Q: The target is a DUF5072 family protein from Nosocomiicoccus, possibly just one domain of it.

Target sequence: MRKLSLTDIKKVIKHLIDENTDIKFVDHVEVNQPAPFCYVEVANTVPKNTKTMFVTVYNLHLRLVSKSANSSIQHDNNIQQIEEAFTNRLILPDTLDAFNQTDTSIVADYIDPKTNERNAVIGLSLTVAYGFKTKN

Starting minibinder: SLEAYIASLPEDERAPALFRFLIRNREELRAMSPEEKEEFRREFEAALQELDEDERELLRSMRENILQ

The predicted pose of the binder on its target:
Amino acid sequence: MRKLSLTDIKKVIKHLIDENTDIKFVDHVEVNQPAPFCYVEVANTVPKNTKTMFVTVYNLHLRLVSKSANSSIQHDNNIQQIEEAFTNRLILPDTLDAFNQTDTSIVADYIDPKTNERNAVIGLSLTVAYGFKTKN
Amino acid sequence: SLEAYIASLPEDERAPALFRFLIRNREELRAMSPEEKEEFRREFEAALQELDEDERELLRSMRENILQ
Repeated sequence: MRKLSLTDIKKVIKHLIDENTDIKFVDHVEVNQPAPFCYVEVANTVPKNTKTMFVTVYNLHLRLVSKSANSSIQHDNNIQQIEEAFTNRLILPDTLDAFNQTDTSIVADYIDPKTNERNAVIGLSLTVAYGFKTKN
Repeated sequence: SLEAYIASLPEDERAPALFRFLIRNREELRAMSPEEKEEFRREFEAALQELDEDERELLRSMRENILQ
């Protein structure tokens, strides 16, 4: 058995965003990437092994960049789309599909003074069991 | 019953057995009616009492992710 990889996380999050929003999910941010767009980062991982099981918590940040516009309405709608998308269960590879997924939370929401673009950081956590310790 | 089966296992095999049960049956569990899901919650919760607290919490959360 193997841990959930960053590539796996990007694929499953991309699928969820593509199916449930009109926001472009990017694997990496190119120079001059047109807003709106979003991408995912692993903020950190925490081992949470039990007596018999290998378990990891993945603390994820979904970053949203939106156009500045005269109001925050488009940005707020983009946040709502993302939050509603994450009311759906992620589909992880076979043996990893017994996991916990937290609700989303807003970690940050601000205007980037360098780009004059609206930014949000939306957090969620996945707790994933990926193996068993001893066979006895 | 699920509880009796789990209690019959060596202590270190109980949580893995419940985990495997959830994985093997996840599509059937998702397809159940709300009433069937509630009955399963009670049955599964009884089996969880055969585990230490940290493994109970983990498997309870995995159960709920499947049943939602």

A: All the structures and binding outcomes here are computed, not measured.

Q: Are Glu55 to Ile and Met62 to Arg, both in binder helix 4, expected to enhance or reduce affinity?

A: They are expected to reduce it sharply. Glu55 hydrogen-bonds to target Thr50 and Thr52, including the Thr52 backbone, while Met62 rests against target Phe99. Isoleucine cannot make those bonds, and arginine brings charge to a hydrophobic contact. No reliable bound structure emerges, and either mutation could be responsible.

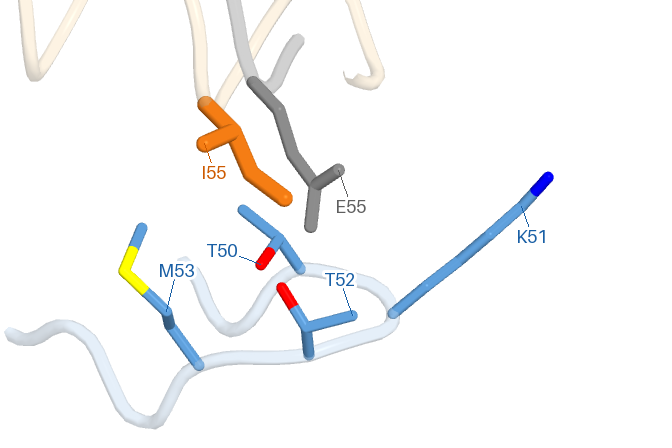
Glu55 to Ile near target Thr50 and Thr52, with the old side chain gray, the new one orange and target residues blue. Throughout, dashed lines are the polar contacts of just the one model drawn; some don't hold up in repeat predictions, and the text doesn't count them.

Q: Can you tell me whether Glu55 to Lys improves or worsens binding?

A: It greatly worsens predicted binding compared with the start, still the current lead. The complex cannot be modelled with confidence. Glutamate accepts hydrogen bonds from the target threonines, whereas lysine's charged tip only donates them, a likely mismatch.

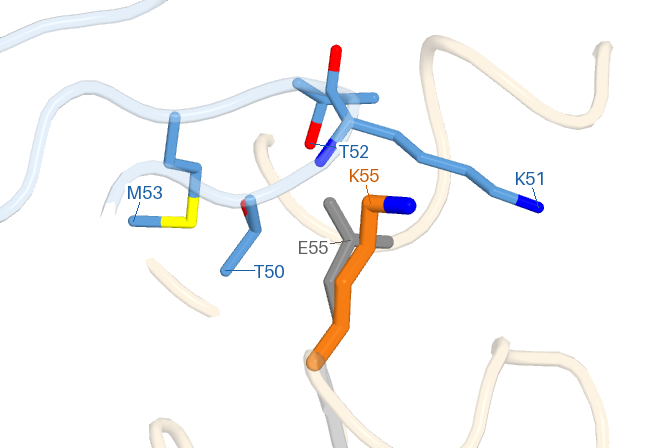
Glu55 to Lys, overlaid on the earlier pose, near target Thr50 and Thr52.

Q: Is Glu55 to Ala expected to increase affinity?

A: No, a large decrease is expected, with no dependable pose. Alanine suits helices and is too small to crowd its neighbors, so the loss probably reflects the missing bonds and packing at target Thr50 and Thr52.

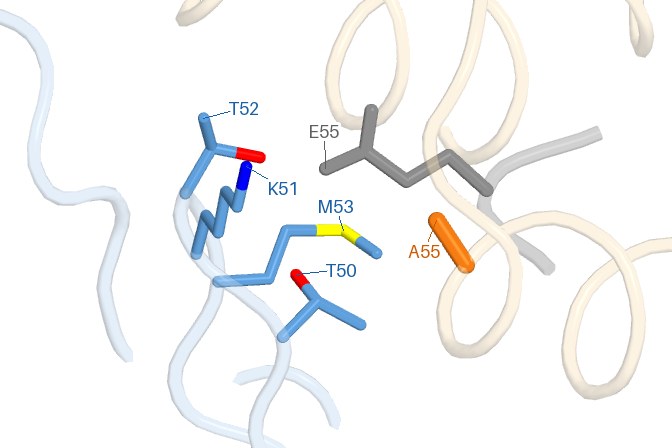
Glu55 to Ala beside target Thr50 and Thr52.

Q: Would Asp52 to Gln with Leu58 to Glu enhance or reduce affinity?

A: A steep reduction is predicted, and the binder's placement becomes uncertain. Asp52, in a binder loop, forms a salt bridge with target Lys51, which neutral glutamine cannot keep. Leu58, in helix 4, lies against target Met53 and Val55, an unpromising setting for a carboxylate. The two effects cannot be separated.

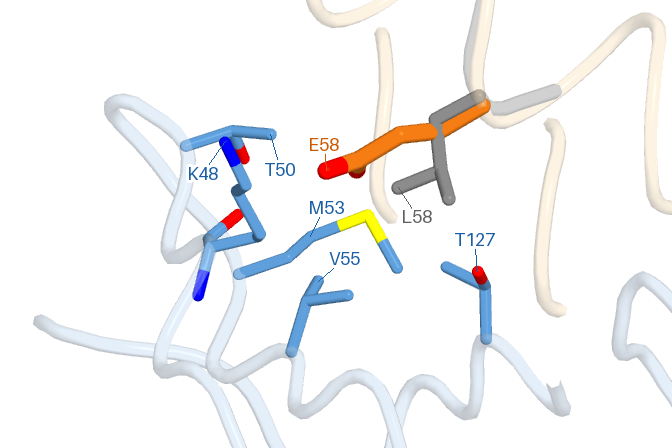
Leu58 to Glu, overlaid on the earlier pose, near target Met53 and Val55.

Q: Does Glu55 to Leu improve or worsen binding?

A: It makes predicted binding much worse, leaving no convincing complex. Leucine is close to glutamate in size but cannot hydrogen-bond to target Thr50 and Thr52, which suggests that filling the space is not enough.

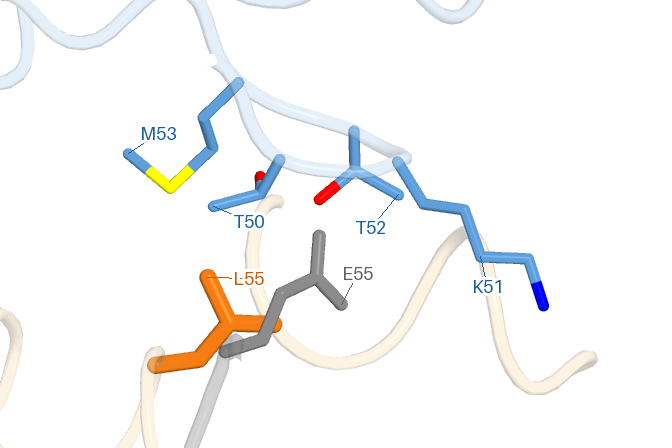
Glu55 to Leu beside target Thr50 and Thr52.

Q: Are Phe19 to Leu and Arg30 to Gln, in binder helix 2, expected to increase affinity?

A: No, little change is expected, so the current lead stays. Phe19 sits against target Met53, Ala98, Ala129 and Phe132, and the smaller leucine reaches all but Ala129. Gln30 removes a positive charge near target Arg89 but finds no lasting contact. Both mutations may be minor, or their effects may cancel.

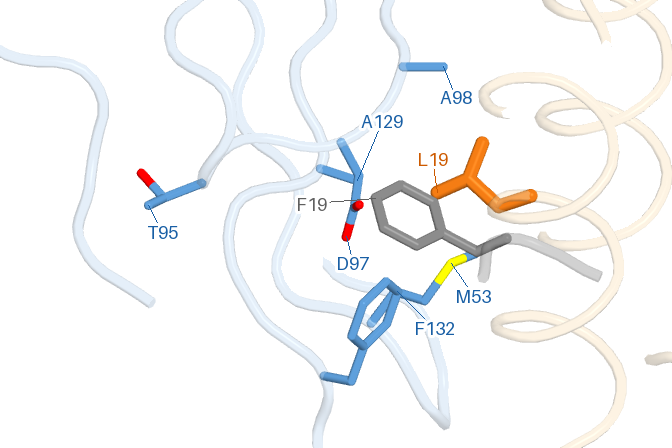
Phe19 to Leu among target Met53, Ala98, Ala129 and Phe132.

Q: Is Glu55 to Arg expected to enhance or reduce affinity?

A: It is expected to reduce it heavily, and no trustworthy pose is found. Arginine is long, positive and a hydrogen-bond donor, so it probably cannot replace a carboxylate that accepts a bond from the backbone of target Thr52.

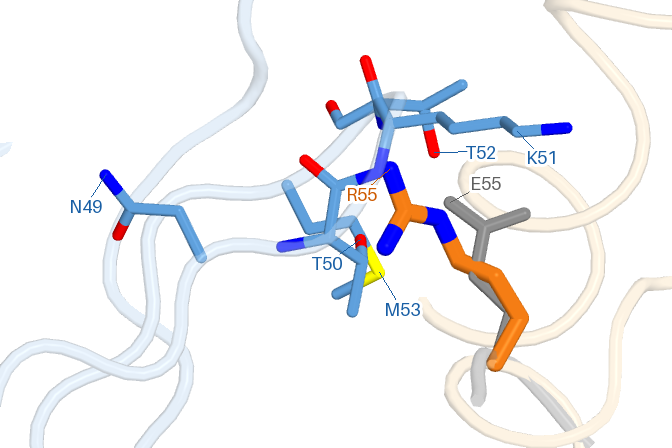
Glu55 to Arg, overlaid on the earlier pose, near target Thr50 and Thr52.

Q: Can you tell me whether Phe19 to Tyr improves or worsens binding?

A: It greatly improves predicted binding, and this candidate becomes the current lead. The ring keeps target Ala129 and Phe132 and exchanges Met53 and Ala98 for Met1 and Phe99. Binder Ala15 now covers target Met53, and binder Ser61 hydrogen-bonds to the target's Phe99 backbone. Tyrosine adds only a hydroxyl, which shows no bond of its own here, so the gain may come from how the interface settles around it.

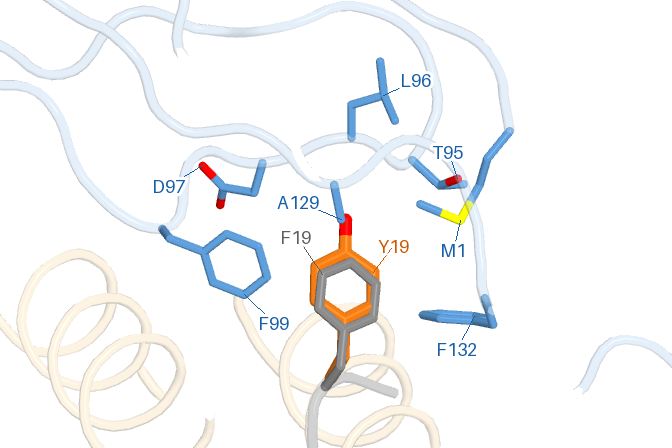
Phe19 to Tyr among target Met1, Phe99, Ala129 and Phe132.

Q: Is Ile23 to Gln, in helix 2, expected to increase affinity?

A: Yes, an increase is expected, and it joins Tyr19 in the current lead. Isoleucine packs against target Thr95 and Asp97, while glutamine only grazes Asp94 and Thr95. Elsewhere, binder Tyr19 trades target Phe99 for Ala98, Glu55 reaches target Met53 and Ser61 meets target Asn100, though binder Asp12 and Ala15 lose contacts. An amide may suit this polar patch better, but the contacts do not clearly explain the gain.

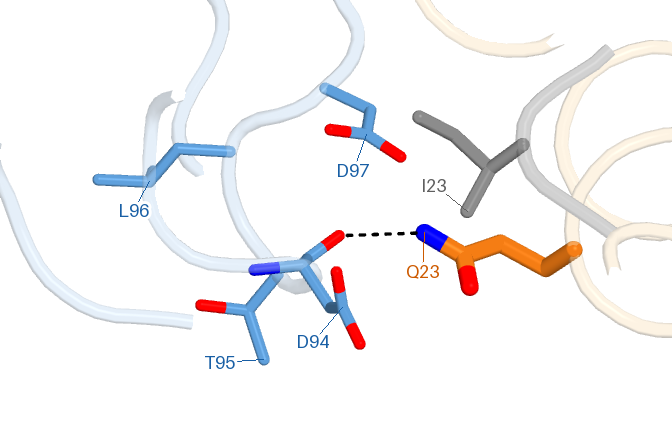
Ile23 to Gln near target Asp94, Thr95 and Asp97.

Q: Would Asp54 to Ser, in helix 4, enhance or reduce affinity?

A: A reduction is predicted, so Asp54 stays. Aspartate rests on target Thr50, which the shorter serine hardly reaches. Binder Ser61 also swaps its hydrogen bond to the target's Phe99 backbone for one to Asn100. Looser packing at Thr50 is a plausible cause.

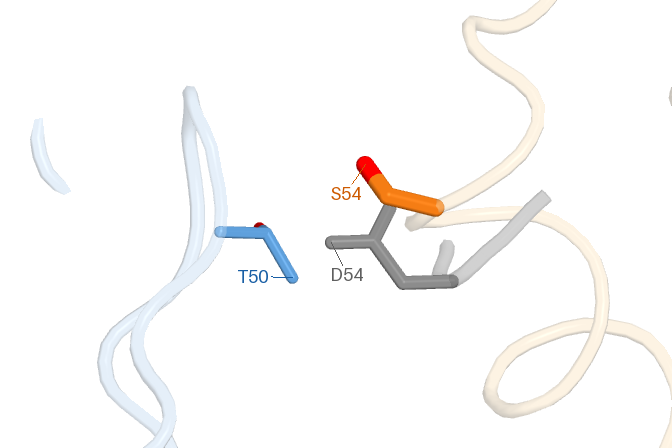
Asp54 to Ser beside target Thr50.

Q: Does Leu58 to Ile improve or worsen binding?

A: Neither; the prediction looks neutral, and leucine is retained. Leucine contacts target Met53, Val55, Phe99 and Thr127. Isoleucine keeps Met53 and Val55 and picks up Ala98 in place of the others, while binder Leu59 also meets target Met53. This patch seems to accept either hydrophobic shape.

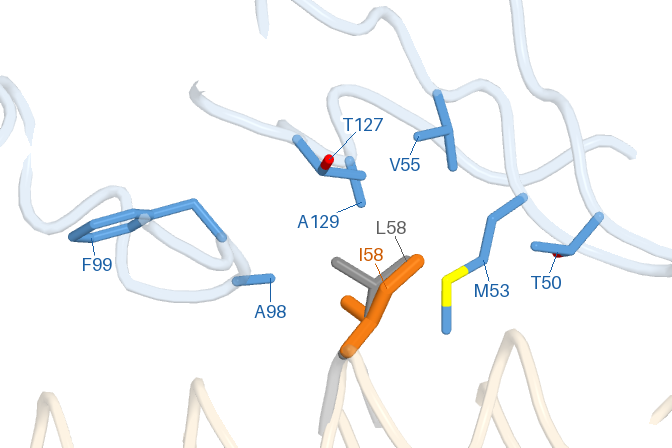
Leu58 to Ile among target Met53, Val55, Ala98 and Phe99.

Q: Is Glu55 to Asp expected to increase affinity?

A: No, a decrease is expected. Aspartate still hydrogen-bonds to target Thr50 and Thr52, but loses the Thr52 backbone bond and the packing on Thr50. The salt bridge from binder Glu11 to target Lys51 goes too, as does binder Pro16's contact with target Thr52. With the charge unchanged, glutamate's extra reach appears to matter.

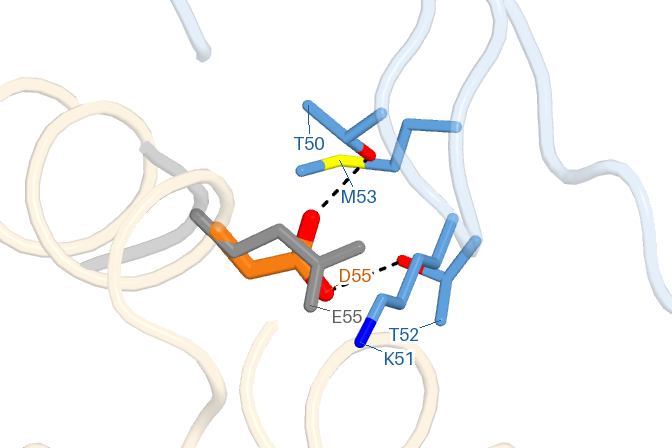
Glu55 to Asp beside target Thr50 and Thr52.

Q: Is Glu55 to Phe expected to enhance or reduce affinity?

A: It is expected to reduce it severely. The ring touches only target Met53, giving up the hydrogen bonds to Thr50 and Thr52. Binder Glu11 and Asp52 both lose their salt bridges to target Lys51, and Pro16 leaves target Thr52. Glu55 seems to hold this target loop where other binder residues can reach it.

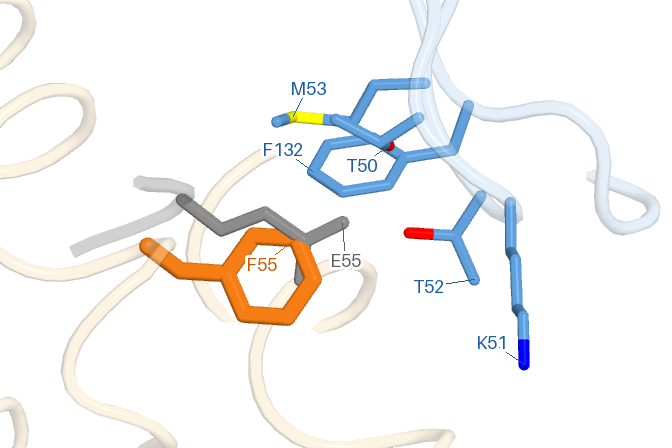
Glu55 to Phe near target Thr50, Thr52 and Met53.

Q: Can you tell me whether Asp12 to Asn with Tyr19 to Phe, both in helix 2, improves or worsens binding?

A: The pair worsens predicted binding considerably. Position 12 only brushes target Thr52 and Thr134 either way. The pose shifts, and the ring at 19 keeps target Phe132 but trades Met1 and Ala98 for Asp97, Phe99 and Ala129. Binder Ser61 loses target Phe99 and Asn100, and Arg26 approaches the like-charged target Arg89. Tyrosine's earlier benefit points to the reversion, though Asn12 may contribute.

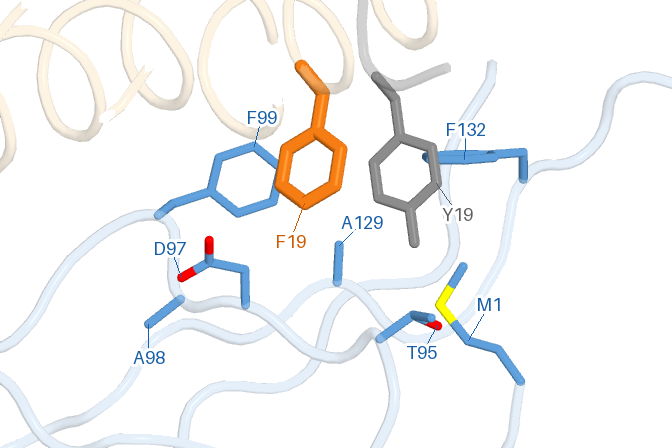
Tyr19 to Phe among target Met1, Ala98, Phe99 and Phe132.

Q: Are Glu13 to Phe and Arg20 to Gln, also in helix 2, expected to increase affinity?

A: Yes, an increase is expected, and both enter the current lead. Glu13 has no steady partner, and phenylalanine only skims target Thr134 and Asn136. Position 20 moves from target Asn136 to Phe132. The pose shifts, bringing binder Tyr19 onto target Met53 and Ala129, and Gln23 onto target Asp94, while Leu58 and Ser61 lose target Phe99. Closer seating of helix 2 may explain the gain, but neither mutation can be credited alone.

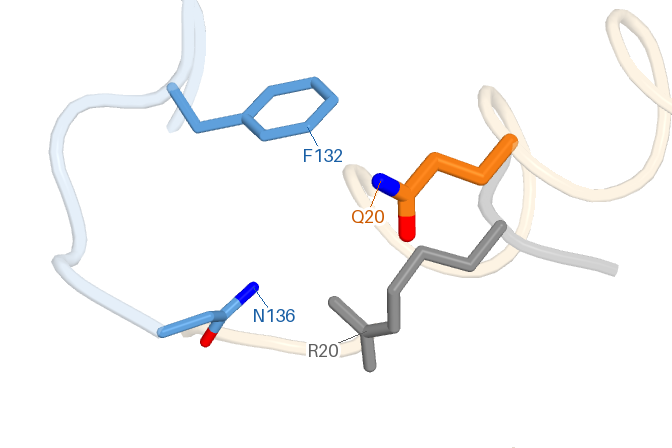
Arg20 to Gln near target Phe132 and Asn136.

Q: Would Gln23 to His with Arg26 to Asp, further along that helix, enhance or reduce affinity?

A: A large reduction is predicted. In the current lead, Gln23 hydrogen-bonds to the target's Asp94 backbone, and Arg26 forms salt bridges with target Asp94 and Asp97. Histidine merely grazes Asp97, aspartate barely reaches target Arg89, and binder Tyr19 loses a hydrogen bond to the target's Thr95 backbone. Reversing the charge beside an acidic patch is a likely cause, though histidine may share the blame.

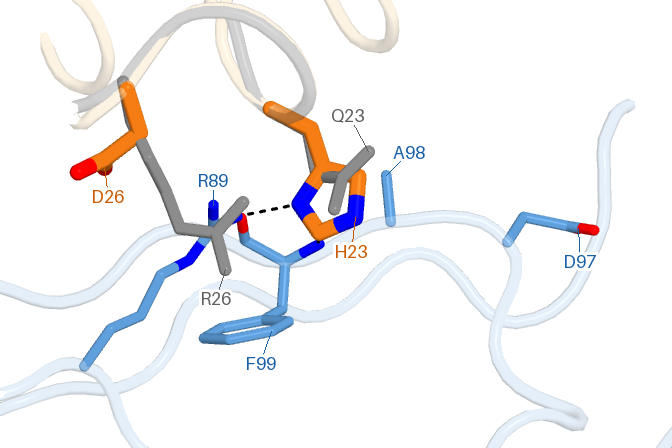
Gln23 to His and Arg26 to Asp near target Arg89 and Asp97, with the old binder overlaid on the new pose.

Q: Do Glu55 to Tyr and Met62 to Ser improve or worsen binding?

A: They make predicted binding far worse, with no credible bound arrangement. Tyrosine's bulky ring is unlikely to reproduce glutamate's bonds to target Thr50 and Thr52, and serine is probably too small and polar to replace methionine against target Ala98 and Phe99. Their separate costs are unknown.

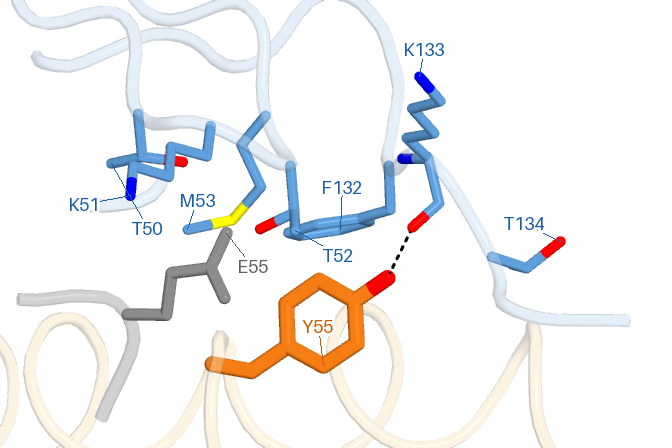
Glu55 to Tyr near target Thr50, Thr52 and Met53.

Q: Is Asp52 to Trp expected to increase affinity?

A: No, a large decrease is expected. Aspartate makes only glancing contact with target Lys51 in the current lead, and tryptophan packs against it. However, the pose shifts: binder Glu11 loses its salt bridge to that lysine, Tyr19 leaves target Met53 and Gln23 leaves target Asp94. The bulky ring seems to gain a local contact by unseating helix 2.

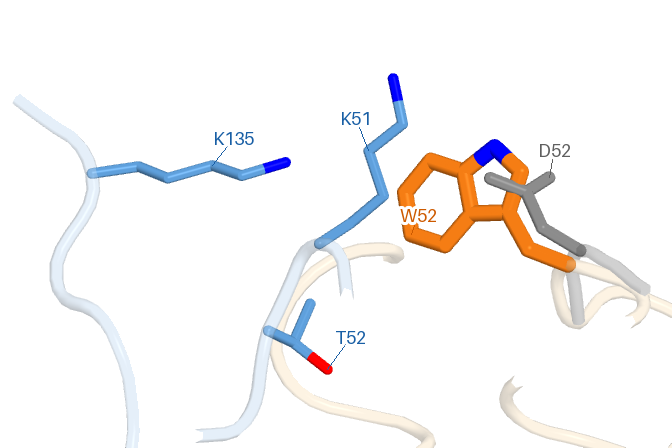
Asp52 to Trp near target Lys51 and Thr52.

Q: Are Glu55 to Asp and Met62 to Ser together expected to enhance or reduce affinity?

A: They are expected to reduce it greatly, and the pose becomes unreliable. Asp55 alone kept a bound pose in an earlier lead and cost less. That hints that methionine's packing on target Ala98 and Phe99 matters too, although the surrounding sequence has since changed.

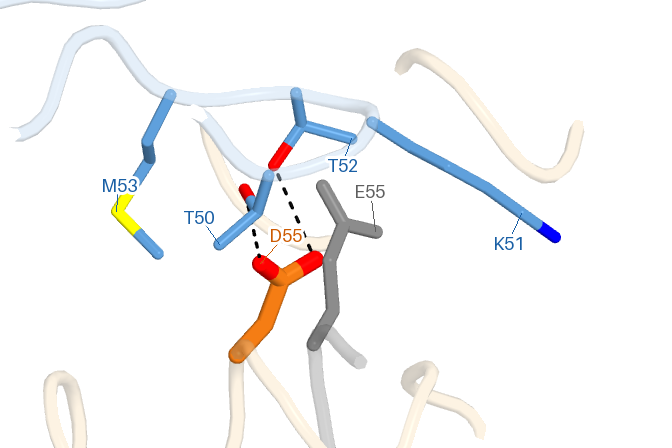
Glu55 to Asp near target Thr50, Lys51 and Thr52.

Q: Which candidate is best overall?

A: The one carrying Glu13 to Phe, Phe19 to Tyr, Arg20 to Gln and Ile23 to Gln. Its interface is confidently modelled, and its predicted binding is far better than the starting binder's.

Final sequence: SLEAYIASLPEDFRAPALYQFLQRNREELRAMSPEEKEEFRREFEAALQELDEDERELLRSMRENILQ

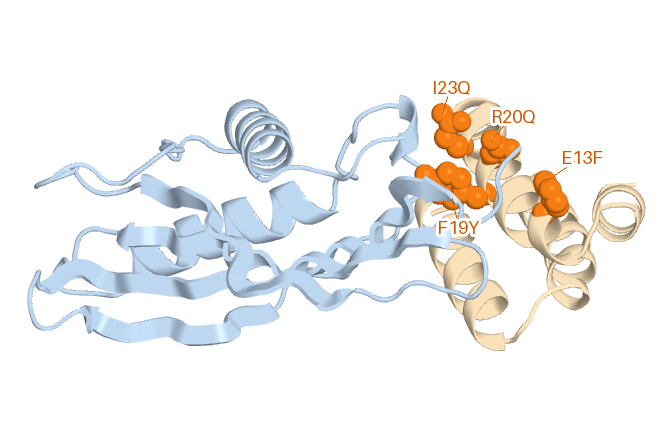
The final complex, with the target pale blue, the binder pale orange and side chains that differ from the start as orange spheres.

Q: What does this target want from a binder?

A: The predictions favor glutamate at binder position 55, with the reach to hydrogen-bond to target Thr50, Thr52 and the Thr52 backbone. Every replacement fares worse, even aspartate. They also favor tyrosine at 19, its ring among target Met1, Met53, Ala98, Ala129 and Phe132, with a hydrogen bond to the Thr95 backbone in the final model.

Glutamine is preferred to isoleucine at 23, beside target Asp94 and Thr95. Leucine or isoleucine suits position 58, against target Val55, and aspartate is preferred to serine at 54. Arg26 facing target Asp94 and Asp97, Met62 on target Ala98 and Phe99, and the Phe13 and Gln20 pair also look worth keeping, though that evidence comes only from combined mutations.

The predictions argue against hydrophobic or positive side chains at 55 and tryptophan at 52. More tentatively, they discourage negative charge at 26 or 58, and serine or arginine at 62.